Client: The target is a response regulatory domain-containing protein from Hyphomicrobiales.

Target sequence: MNIQSILVVDDDENDQFICEYTIRKYDPSIRILKAFDGSEALDILHRETPDAIILDINMPVMNGFEFLDRYAEEFEVHAPVVAMLTSSHLGKDRERAMQYSFVKSYFEKPLQADHLRIMAELLDE

Starting antibody Fv: VH: QVQLQQSGAELAKPGASVNLSCKASGYISEYIFMHWVKQRPGQGLEWIGYINPSINLISYNQQFKDKATLTADKSSSTAYMQLSRLTYEDSSVYYCARGDLSLFSDNEGMGVWGTGTTVTVSS VL: DVLMTQIPLSLPVSLGDQASISCRSSQNLDEGKGDVDLEWYLQKPGQSPKLLIYKASNRYSGVPDRFSGSGSGTDFTLKISRVEAEDLGVYYCFQNDLFSSTFGSGTKLEIK

Modelled complex:
């Protein structure tokens, strides 16, 4: 029922702040990990497995889709919930993201409390 | 101790614009939300919006998004509100109020308020 | 957007009475396990508003302990255990949200 840890993957410092603020307001006991591109996210995931990942698509160095490919190929155990959080309105981006078995949701920015509730419900499944 | 100094009273004609300012004095934390609030004579409080220049975040009450424009100058610790296309309904007292937010401390509401700026729209 | 409705609009009291003011939101404000950012303000005649309560139940610095806030979900209450003359004025609830915030309609606390 309870999310205990979230990795937020987003290159935008303002979006990272909004996510952290929203997560702390929702449940201040959640441990927040931050990555500013897909490569940094992979480095963190080699050390830890969070309950959820919030992932942006458009990032420099390694974008969200490049991250998803590497995460699928290189990891045997995945976070139970990966949620996309992006400003992309392209239907093909949604379709592509949802083809990964561990991607459970596709949300539009900004992160909201409702998004976190949905992720917590998905964690129970 | 933080105090908020608001600009003086404005007298304007319908259709004009006015610029209001709110200068913070004392210690300023990194994550400051400067709110603007309208009060018509004898009426309640209406939240206009806020600006936080540290994170480039601005939020407007939907009813004011085409009326008010919020800006800030971090170097002078001053927030600004422009009211455009003034009508008689814009005659009000306008307050600024400061809310502090730290990612690692409790949020306390708008603990510091200015004394208000009266705007009178008259032909 | 969230609509905040206050009841009553006017509350006549005698000094020393207990007063209770209600605030109802159109949406559930308890959508997580964290604190609810619901605040109470007092505006005395001719003055700027002053913060009384934040996070539904926490008294702001310098606020007398005769003021208490409570509630969750959609229903919130401000209580004054013994009304004093300095407590007269208009009370507003305020829903504080990063993306949209709203004042309640106000409750005037006045002498009978």
């Amino acid at each position: 029922m309870n999310i205990q840890s979230i990795l937020v993957v987003d290159d935008d410092e303002n979006d990272q702040f909004i996510c952290e603020y929203t997560i702390r307001k929702y449940d201040p006991s959640i441990r927040i990990l931050k990555a500013f591109d897909g490569s940094e996210a992979l480095d963190i995931l080699h050390r830890e497995t969070p309950d959820a990942i919030i992932l942006d698509i458009n990032m420099p160095v390694m974008n969200g889709f490049e991250f998803l490919d590497r995460y699928a190929e290189e990891f045997e155990v995945h976070a139970p919930v990966v949620a996309m959080l992006t400003s992309s309105h392209l239907g093909k981006d949604r379709e592509r993201a949802m083809q990964y078995s561990f991607v459970k949701s596709y949300f539009e920015k900004p992160l909201q409390a409702d998004h976190l509730r949905i992720m917590a419900e998905l964690l129970d499944e | 101790q933080v105090q908020l100094q608001q600009s003086g009273a404005e007298l304007a004609k319908p259709g004009a614009s006015v610029n209001l300012s709110c200068k913070a004095s004392g210690y300023i934390s990194e994550y400051i939300f400067m709110h603007w609030v309208k009060q018509r004579p004898g009426q309640g409080l209406e939240w206009i919006g806020y600006i936080n220049p540290s994170i480039n975040l601005i939020s407007y009450n939907q009813q004011f998004k085409d009326k008010a424009t919020l800006t800030a100058d971090k170097s002078s610790s001053t927030a600004y509100m422009q009211l455009s296309r003034l009508t008689y309904e814009d005659s009000s007292v306008y307050y600024c109020a400061r809310g502090d937010l730290s990612l690692f401390s409790d949020n306390e509401g708008m603990g510091v308020w200015g004394t208000g700026t009266t705007v009178t729209v008259s032909s | 957007d969230v609509l905040m409705t206050q009841i009553p609009l006017s509350l006549p009291v005698s000094l020393g009475d207990q007063a209770s003011i209600s605030c109802r939101s159109s949406q559930n404000l308890d959508e997580g396990k964290g604190d609810v950012d619901l605040e109470w303000y007092l505006q005395k005649p001719g003055q700027s508003p002053k913060l009384l309560i934040y996070k539904a139940s926490n008294r702001y610095s310098g606020v007398p302990d005769r003021f208490s806030g409570s509630g969750s979900g959609t229903d919130f209450t401000l209580k004054i255990s013994r009304v004093e003359a300095e407590d007269l004025g208009v009370y507003y609830c305020f829903q504080n949200d990063l993306f949209s915030s709203t004042f309640g309609s106000g409750t005037k606390l006045e002498i009978k």

Consultant: All structures here are computed, so every effect on binding is a prediction rather than a measurement.

Client: With each chain numbered sequentially, antibody residues marked HC (heavy) or LC (light) and target residues unmarked, what do LC G34M and LC F99V do?

Consultant: Predicted binding is sharply reduced. Originally, LC Gly34 in CDR-L1 makes a backbone hydrogen bond with Tyr26, and LC Phe99 in CDR-L3 rests against Ile18 and Pro110. The variant cannot be placed reliably. Methionine may crowd the loop, or valine may cover too little hydrophobic surface.

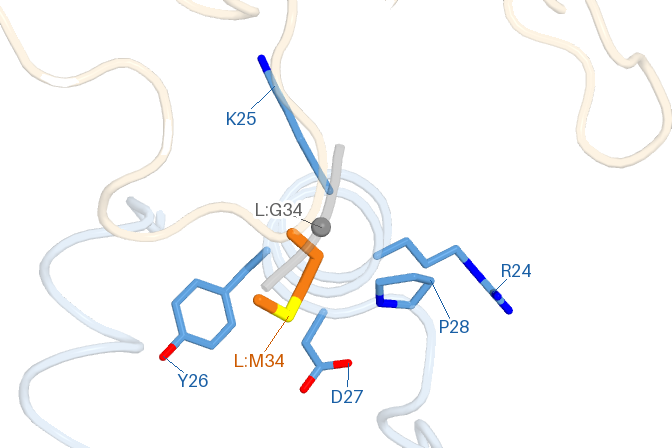
LC G34M overlaid on the earlier pose near Arg24 to Pro28, with the old side chain gray, the new orange and target residues blue. These views use one predicted model apiece and draw its polar contacts as dashes; the text goes by what most predictions agree on, which may be fewer bonds.

Client: What about HC G109I with LC G32S and LC K33Y?

Consultant: This variant underperforms badly in silico, with no dependable binding geometry. Beforehand, LC Lys33 bonds to the Tyr26 backbone and touches Asp27, LC Gly32 grazes Tyr26, and HC Gly109 has no lasting contact. Replacing glycines could distort the loops, but no mutation is isolated.

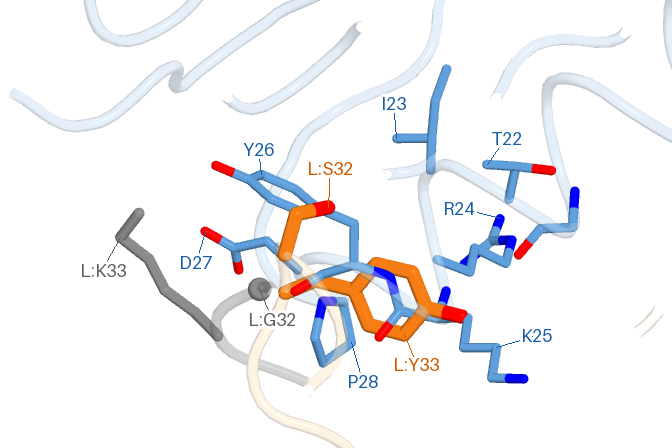
LC K33Y and LC G32S overlaid on the earlier pose beside Tyr21 to Pro28.

Client: And HC L57F?

Consultant: Predicted binding is improved, and this becomes the working design. The CDR-H2 leucine only brushes Ile18, whereas phenylalanine lies against Asn14, Phe17 and Ile18. Its broad ring probably covers this largely hydrophobic helical patch better. LC Leu98 also gains contact with Phe17.

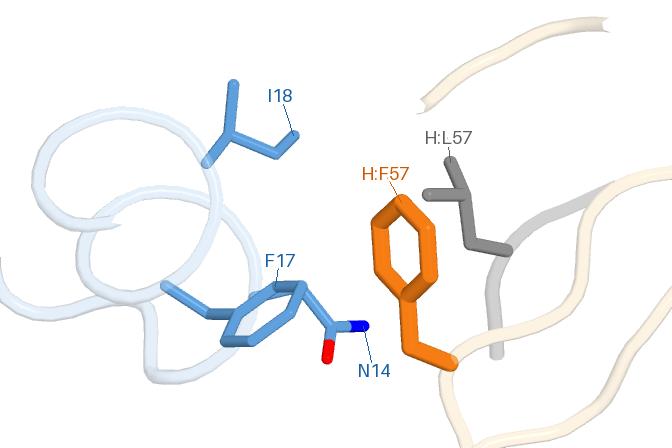
HC L57F with Asn14, Phe17 and Ile18.

Client: How does HC L103F fare?

Consultant: Predicted binding is essentially unchanged, so leucine stays. This CDR-H3 position trades a backbone hydrogen bond to Arg24 for packing against Glu20 and Arg24, apparently an even exchange.

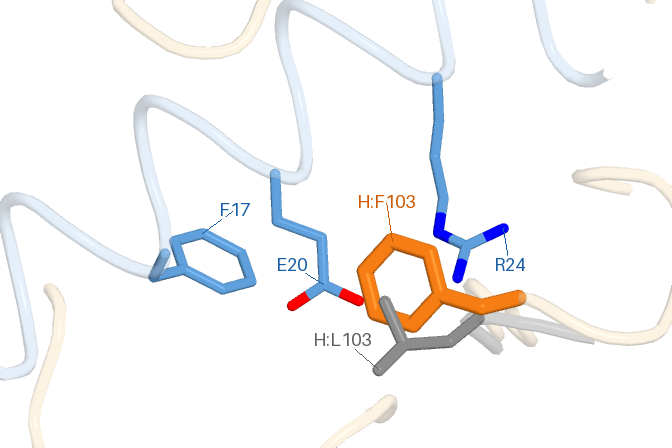
HC L103F with Phe17, Glu20 and Arg24.

Client: And HC L103Q together with HC E108W?

Consultant: It performs about like the working design in silico and is not kept. HC Gln103 loses the Arg24 bond, while tryptophan brings the previously unengaged HC position 108 onto Tyr21 and Lys25. HC Tyr31 gains a hydrogen bond to Glu20. The gains and loss may cancel.

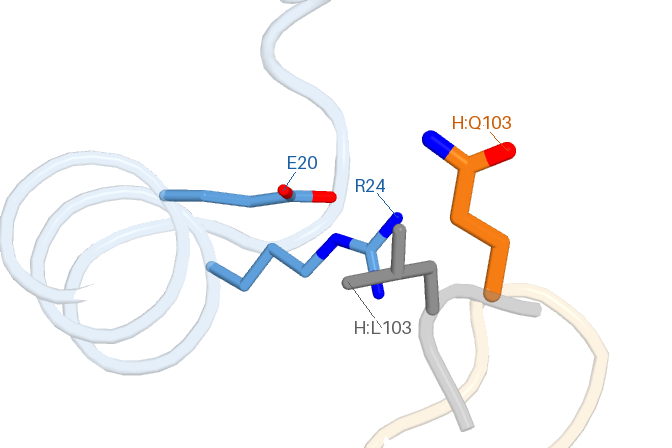
HC L103Q with Glu20 and Arg24.

Client: What happens with HC N52Q, HC I55M, LC E31D and LC D35F?

Consultant: They are predicted to weaken binding. HC Gln52 reaches Phe17, HC Met55 keeps isoleucine's partners, and LC Phe35 meets Lys25. However, LC Asp31 gives up glutamate's packing against Lys25 and Ala113, and LC Lys33 and LC Gly34 lose their backbone bonds to Tyr26. The added packing seemingly cannot repay loosening CDR-L1.

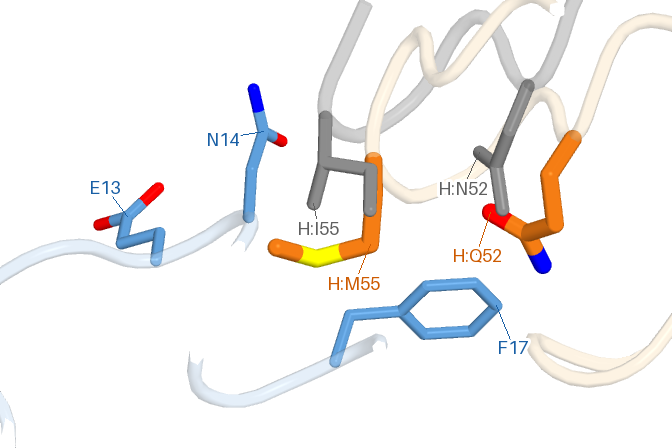
HC I55M and HC N52Q with Glu13, Asn14 and Phe17.

Client: What of LC E31A plus LC L98Y?

Consultant: This is expected to be a far weaker binder. In the working design, LC Glu31 touches Lys25 and Ala113, and LC Leu98 nestles among Phe17, Ile18 and Tyr21. Tyrosine may be too bulky there, though the variant has no trustworthy pose and either mutation could be responsible.

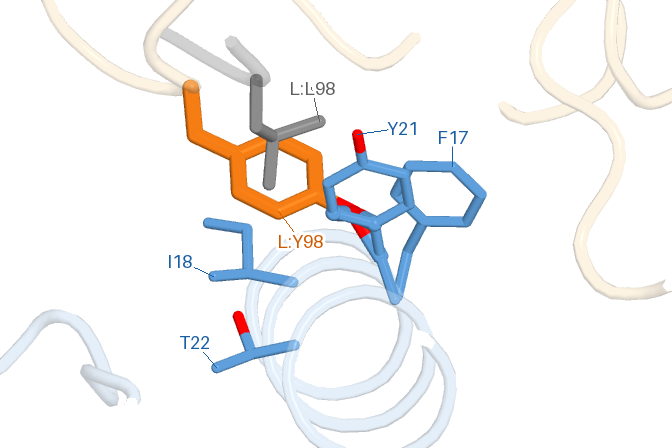
LC L98Y with Phe17, Ile18, Tyr21 and Thr22.

Client: And HC N52H with HC F57I?

Consultant: Predicted binding is reduced. HC Ile57 retains Phe17 but loses Asn14 and Ile18, while HC His52, replacing an unengaged asparagine, merely skims Phe17. That fits a preference for the aromatic ring at HC position 57.

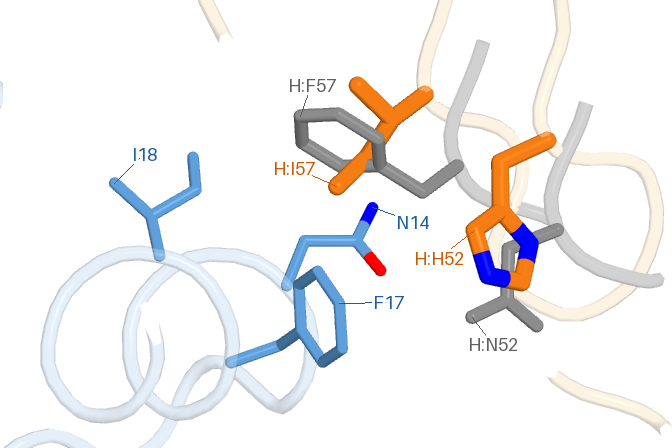
HC F57I and HC N52H with Asn14, Phe17 and Ile18.

Client: How about LC E31K and LC D35P?

Consultant: The pair is predicted to boost binding, and both enter the working design. LC Lys31 keeps the packing against Lys25 but not Ala113, and LC Pro35 lightly touches Lys25 where aspartate had no stable contact. These contacts do not explain the gain, though proline might steady CDR-L1.

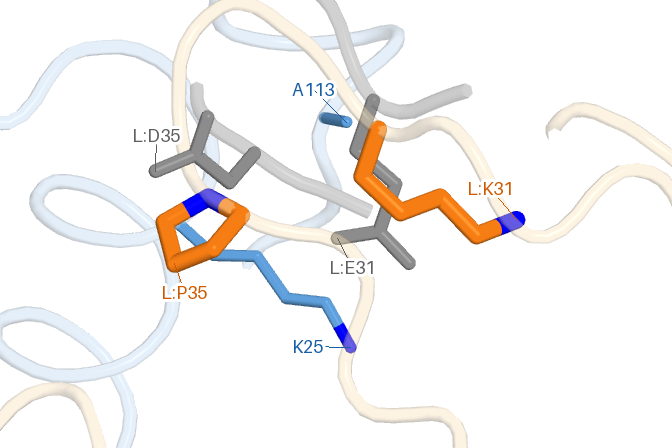
LC E31K and LC D35P with Lys25 and Ala113.

Client: What comes of HC F33V, HC G111D, LC G34A and LC N96L?

Consultant: This variant outperforms the working design in silico, and all four carry forward. LC Ala34 keeps the backbone bond that glycine now makes with Lys25 and adds packing against Lys25 and Pro28. The LC Pro35 backbone also bonds to Lys25, while LC Lys31 eases away. HC Val33 gives up Phe17, HC Asp111 stays off the target, and LC Leu96 only grazes Tyr21. A snugger CDR-L1 is plausible, but the credit cannot be divided.

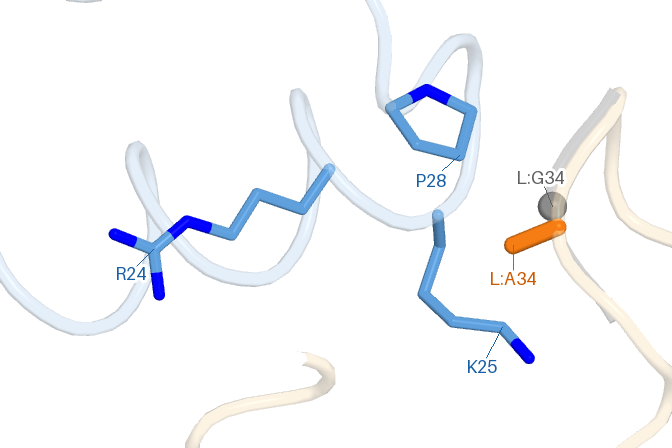
LC G34A with Arg24, Lys25 and Pro28.

Client: And HC G99Q, HC E108D and LC D30E?

Consultant: Together they are predicted to strengthen binding and join the working design. None of these positions contacts the target consistently before or after, so the contacts offer no explanation.

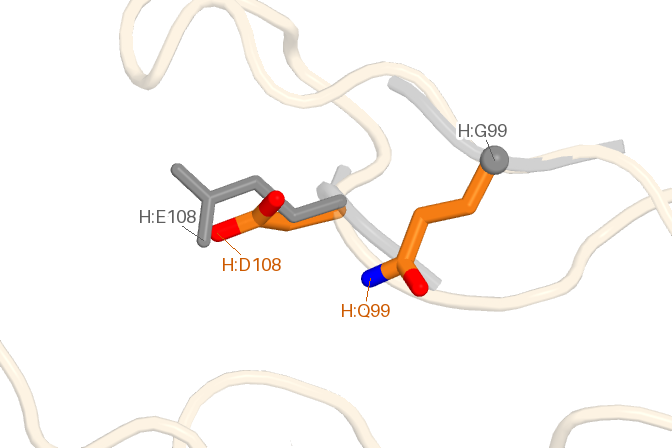
HC E108D and HC G99Q, with no target residue near enough to draw.

Client: What does HC V33L do alone?

Consultant: It is predicted to diminish binding. Unlike valine, this CDR-H1 leucine reaches Phe17, and HC Asp108 gains a salt bridge with Lys25. Yet HC Leu103 leaves Tyr21 and Lys25, and LC Lys33 loses its backbone bond to Lys25. The extra bulk may shift neighboring loops.

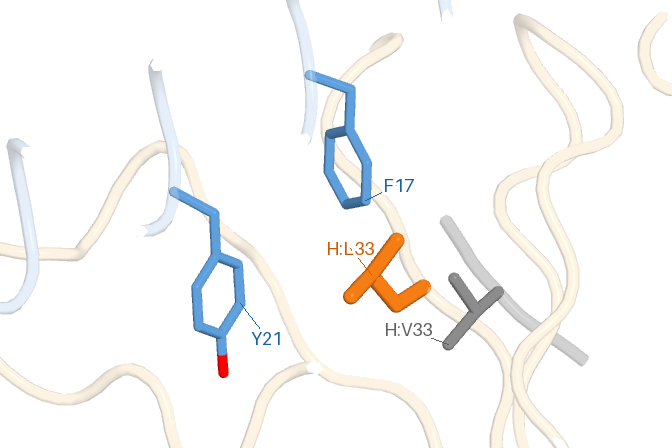
HC V33L with Phe17 and Tyr21.

Client: And HC V33L combined with HC E30K and HC S105V?

Consultant: That combination underperforms in silico. None of these positions engages the target in the working design. Now HC Lys30 sits near the like-charged Lys34, HC Leu33 brushes Phe17, and HC Val105 remains uninvolved. HC Leu103 again loses Tyr21 and Lys25. Repulsion may contribute, but HC V33L is already unfavorable alone.

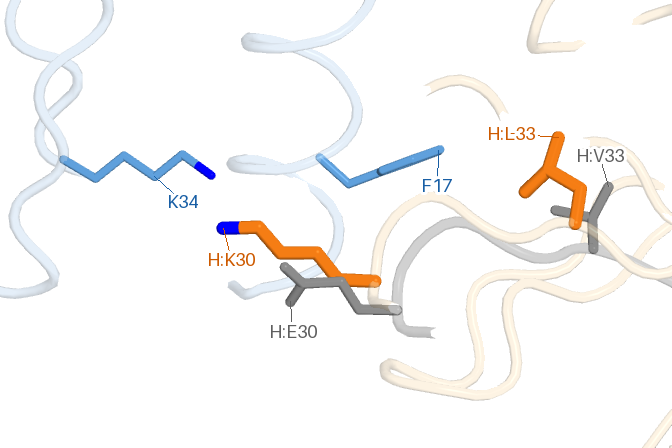
HC E30K and HC V33L with Phe17 and Lys34.

Client: What about HC Y31V, HC I55V, LC K31L and LC L98P?

Consultant: A weaker binder is expected. HC Val31 lacks tyrosine's hydrogen bond to Glu20, and LC Pro98 touches Tyr21 and Lys25 but abandons Phe17 and Ile18. HC Val55 adds Asn14, and LC Leu31 settles against Tyr26 and Ala113, apparently without making up the losses.

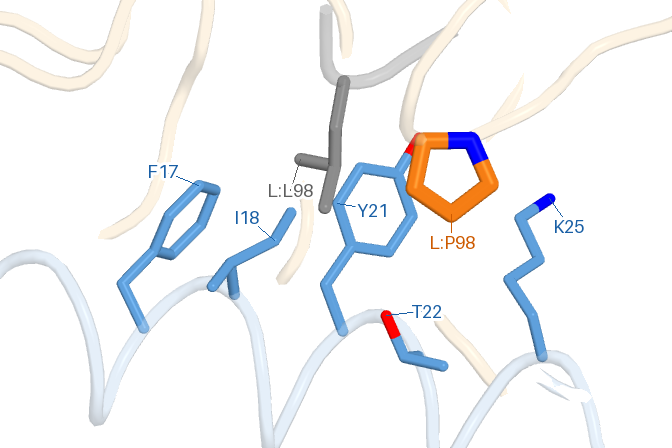
LC L98P with Phe17, Ile18, Tyr21, Thr22 and Lys25.

Client: How does HC I55H compare?

Consultant: Predicted binding is reduced. Isoleucine lies against Glu13 and Phe17, whereas histidine hydrogen-bonds to Glu13 and lets go of Phe17. Nonpolar contact with that ring seems worth more here than the new polar bond.

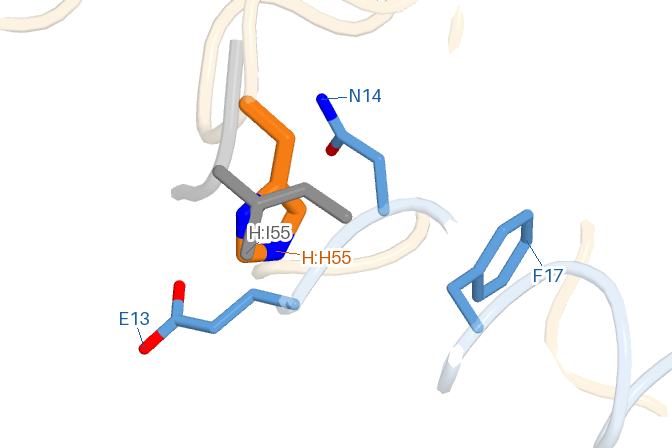
HC I55H with Glu13, Asn14 and Phe17.

Client: And HC Y31Q, HC F104I, LC K33N and LC L98M?

Consultant: They are predicted to weaken binding greatly. HC Gln31 loses Glu20. LC Asn33 exchanges the Asp27 salt bridge for a hydrogen bond and drops the Lys25 backbone bond. HC Ile104 spreads from Arg24 onto Tyr21 and Lys25, while HC Leu103 loses all three. LC Met98 keeps leucine's partners. The losses probably add up.

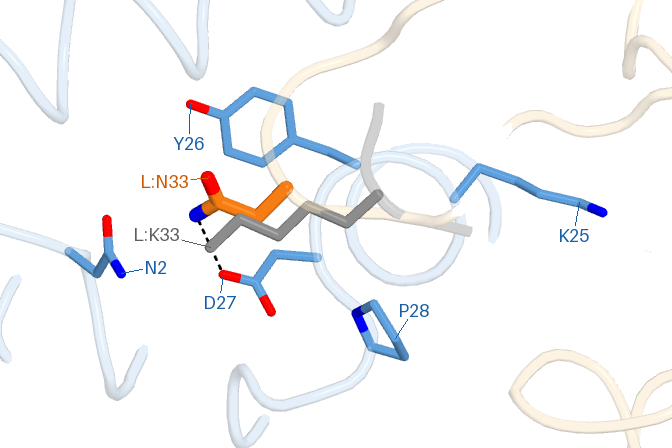
LC K33N with Asn2 and Lys25 to Pro28.

Client: Which design is best overall?

Consultant: The one carrying HC F33V, L57F, G99Q, E108D and G111D with LC D30E, E31K, G34A, D35P and N96L. It has a confidently modeled interface and is expected to be a far stronger binder than the start.

Final sequence: VH: QVQLQQSGAELAKPGASVNLSCKASGYISEYIVMHWVKQRPGQGLEWIGYINPSINFISYNQQFKDKATLTADKSSSTAYMQLSRLTYEDSSVYYCARQDLSLFSDNDGMDVWGTGTTVTVSS VL: DVLMTQIPLSLPVSLGDQASISCRSSQNLEKGKAPVDLEWYLQKPGQSPKLLIYKASNRYSGVPDRFSGSGSGTDFTLKISRVEAEDLGVYYCFQLDLFSSTFGSGTKLEIK

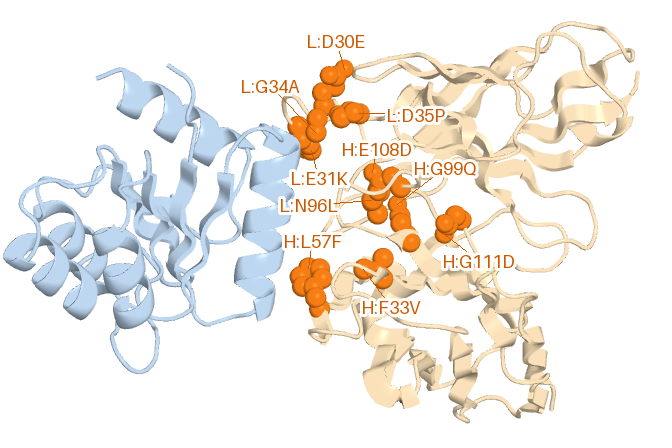
The final complex, with the target pale blue, the binder pale orange and side chains that differ from the start as orange spheres.

Client: So what does this target want from a binder?

Consultant: The predictions favor hydrophobic cover over the helical patch of Phe17, Ile18 and Tyr21. Single mutations support an aromatic HC Phe57 and an aliphatic HC Ile55. HC Leu101, HC Leu103, LC Leu98 and LC Phe99 complete that cover, although HC position 103 tolerates substitution in an earlier design.

Around the patch, they favor HC Tyr31 hydrogen-bonding to Glu20, salt bridges from LC Asp37 to Lys25 and from LC Lys33 to Asp27, and a CDR-L1 backbone paired with Lys25 and Tyr26. Small residues appear to suit HC position 33 and LC position 34. The predictions argue against bulk at those two sites and, more tentatively, against tyrosine or proline at LC position 98. They also disfavor new contacts that come at the cost of the CDR-L1 backbone bonds.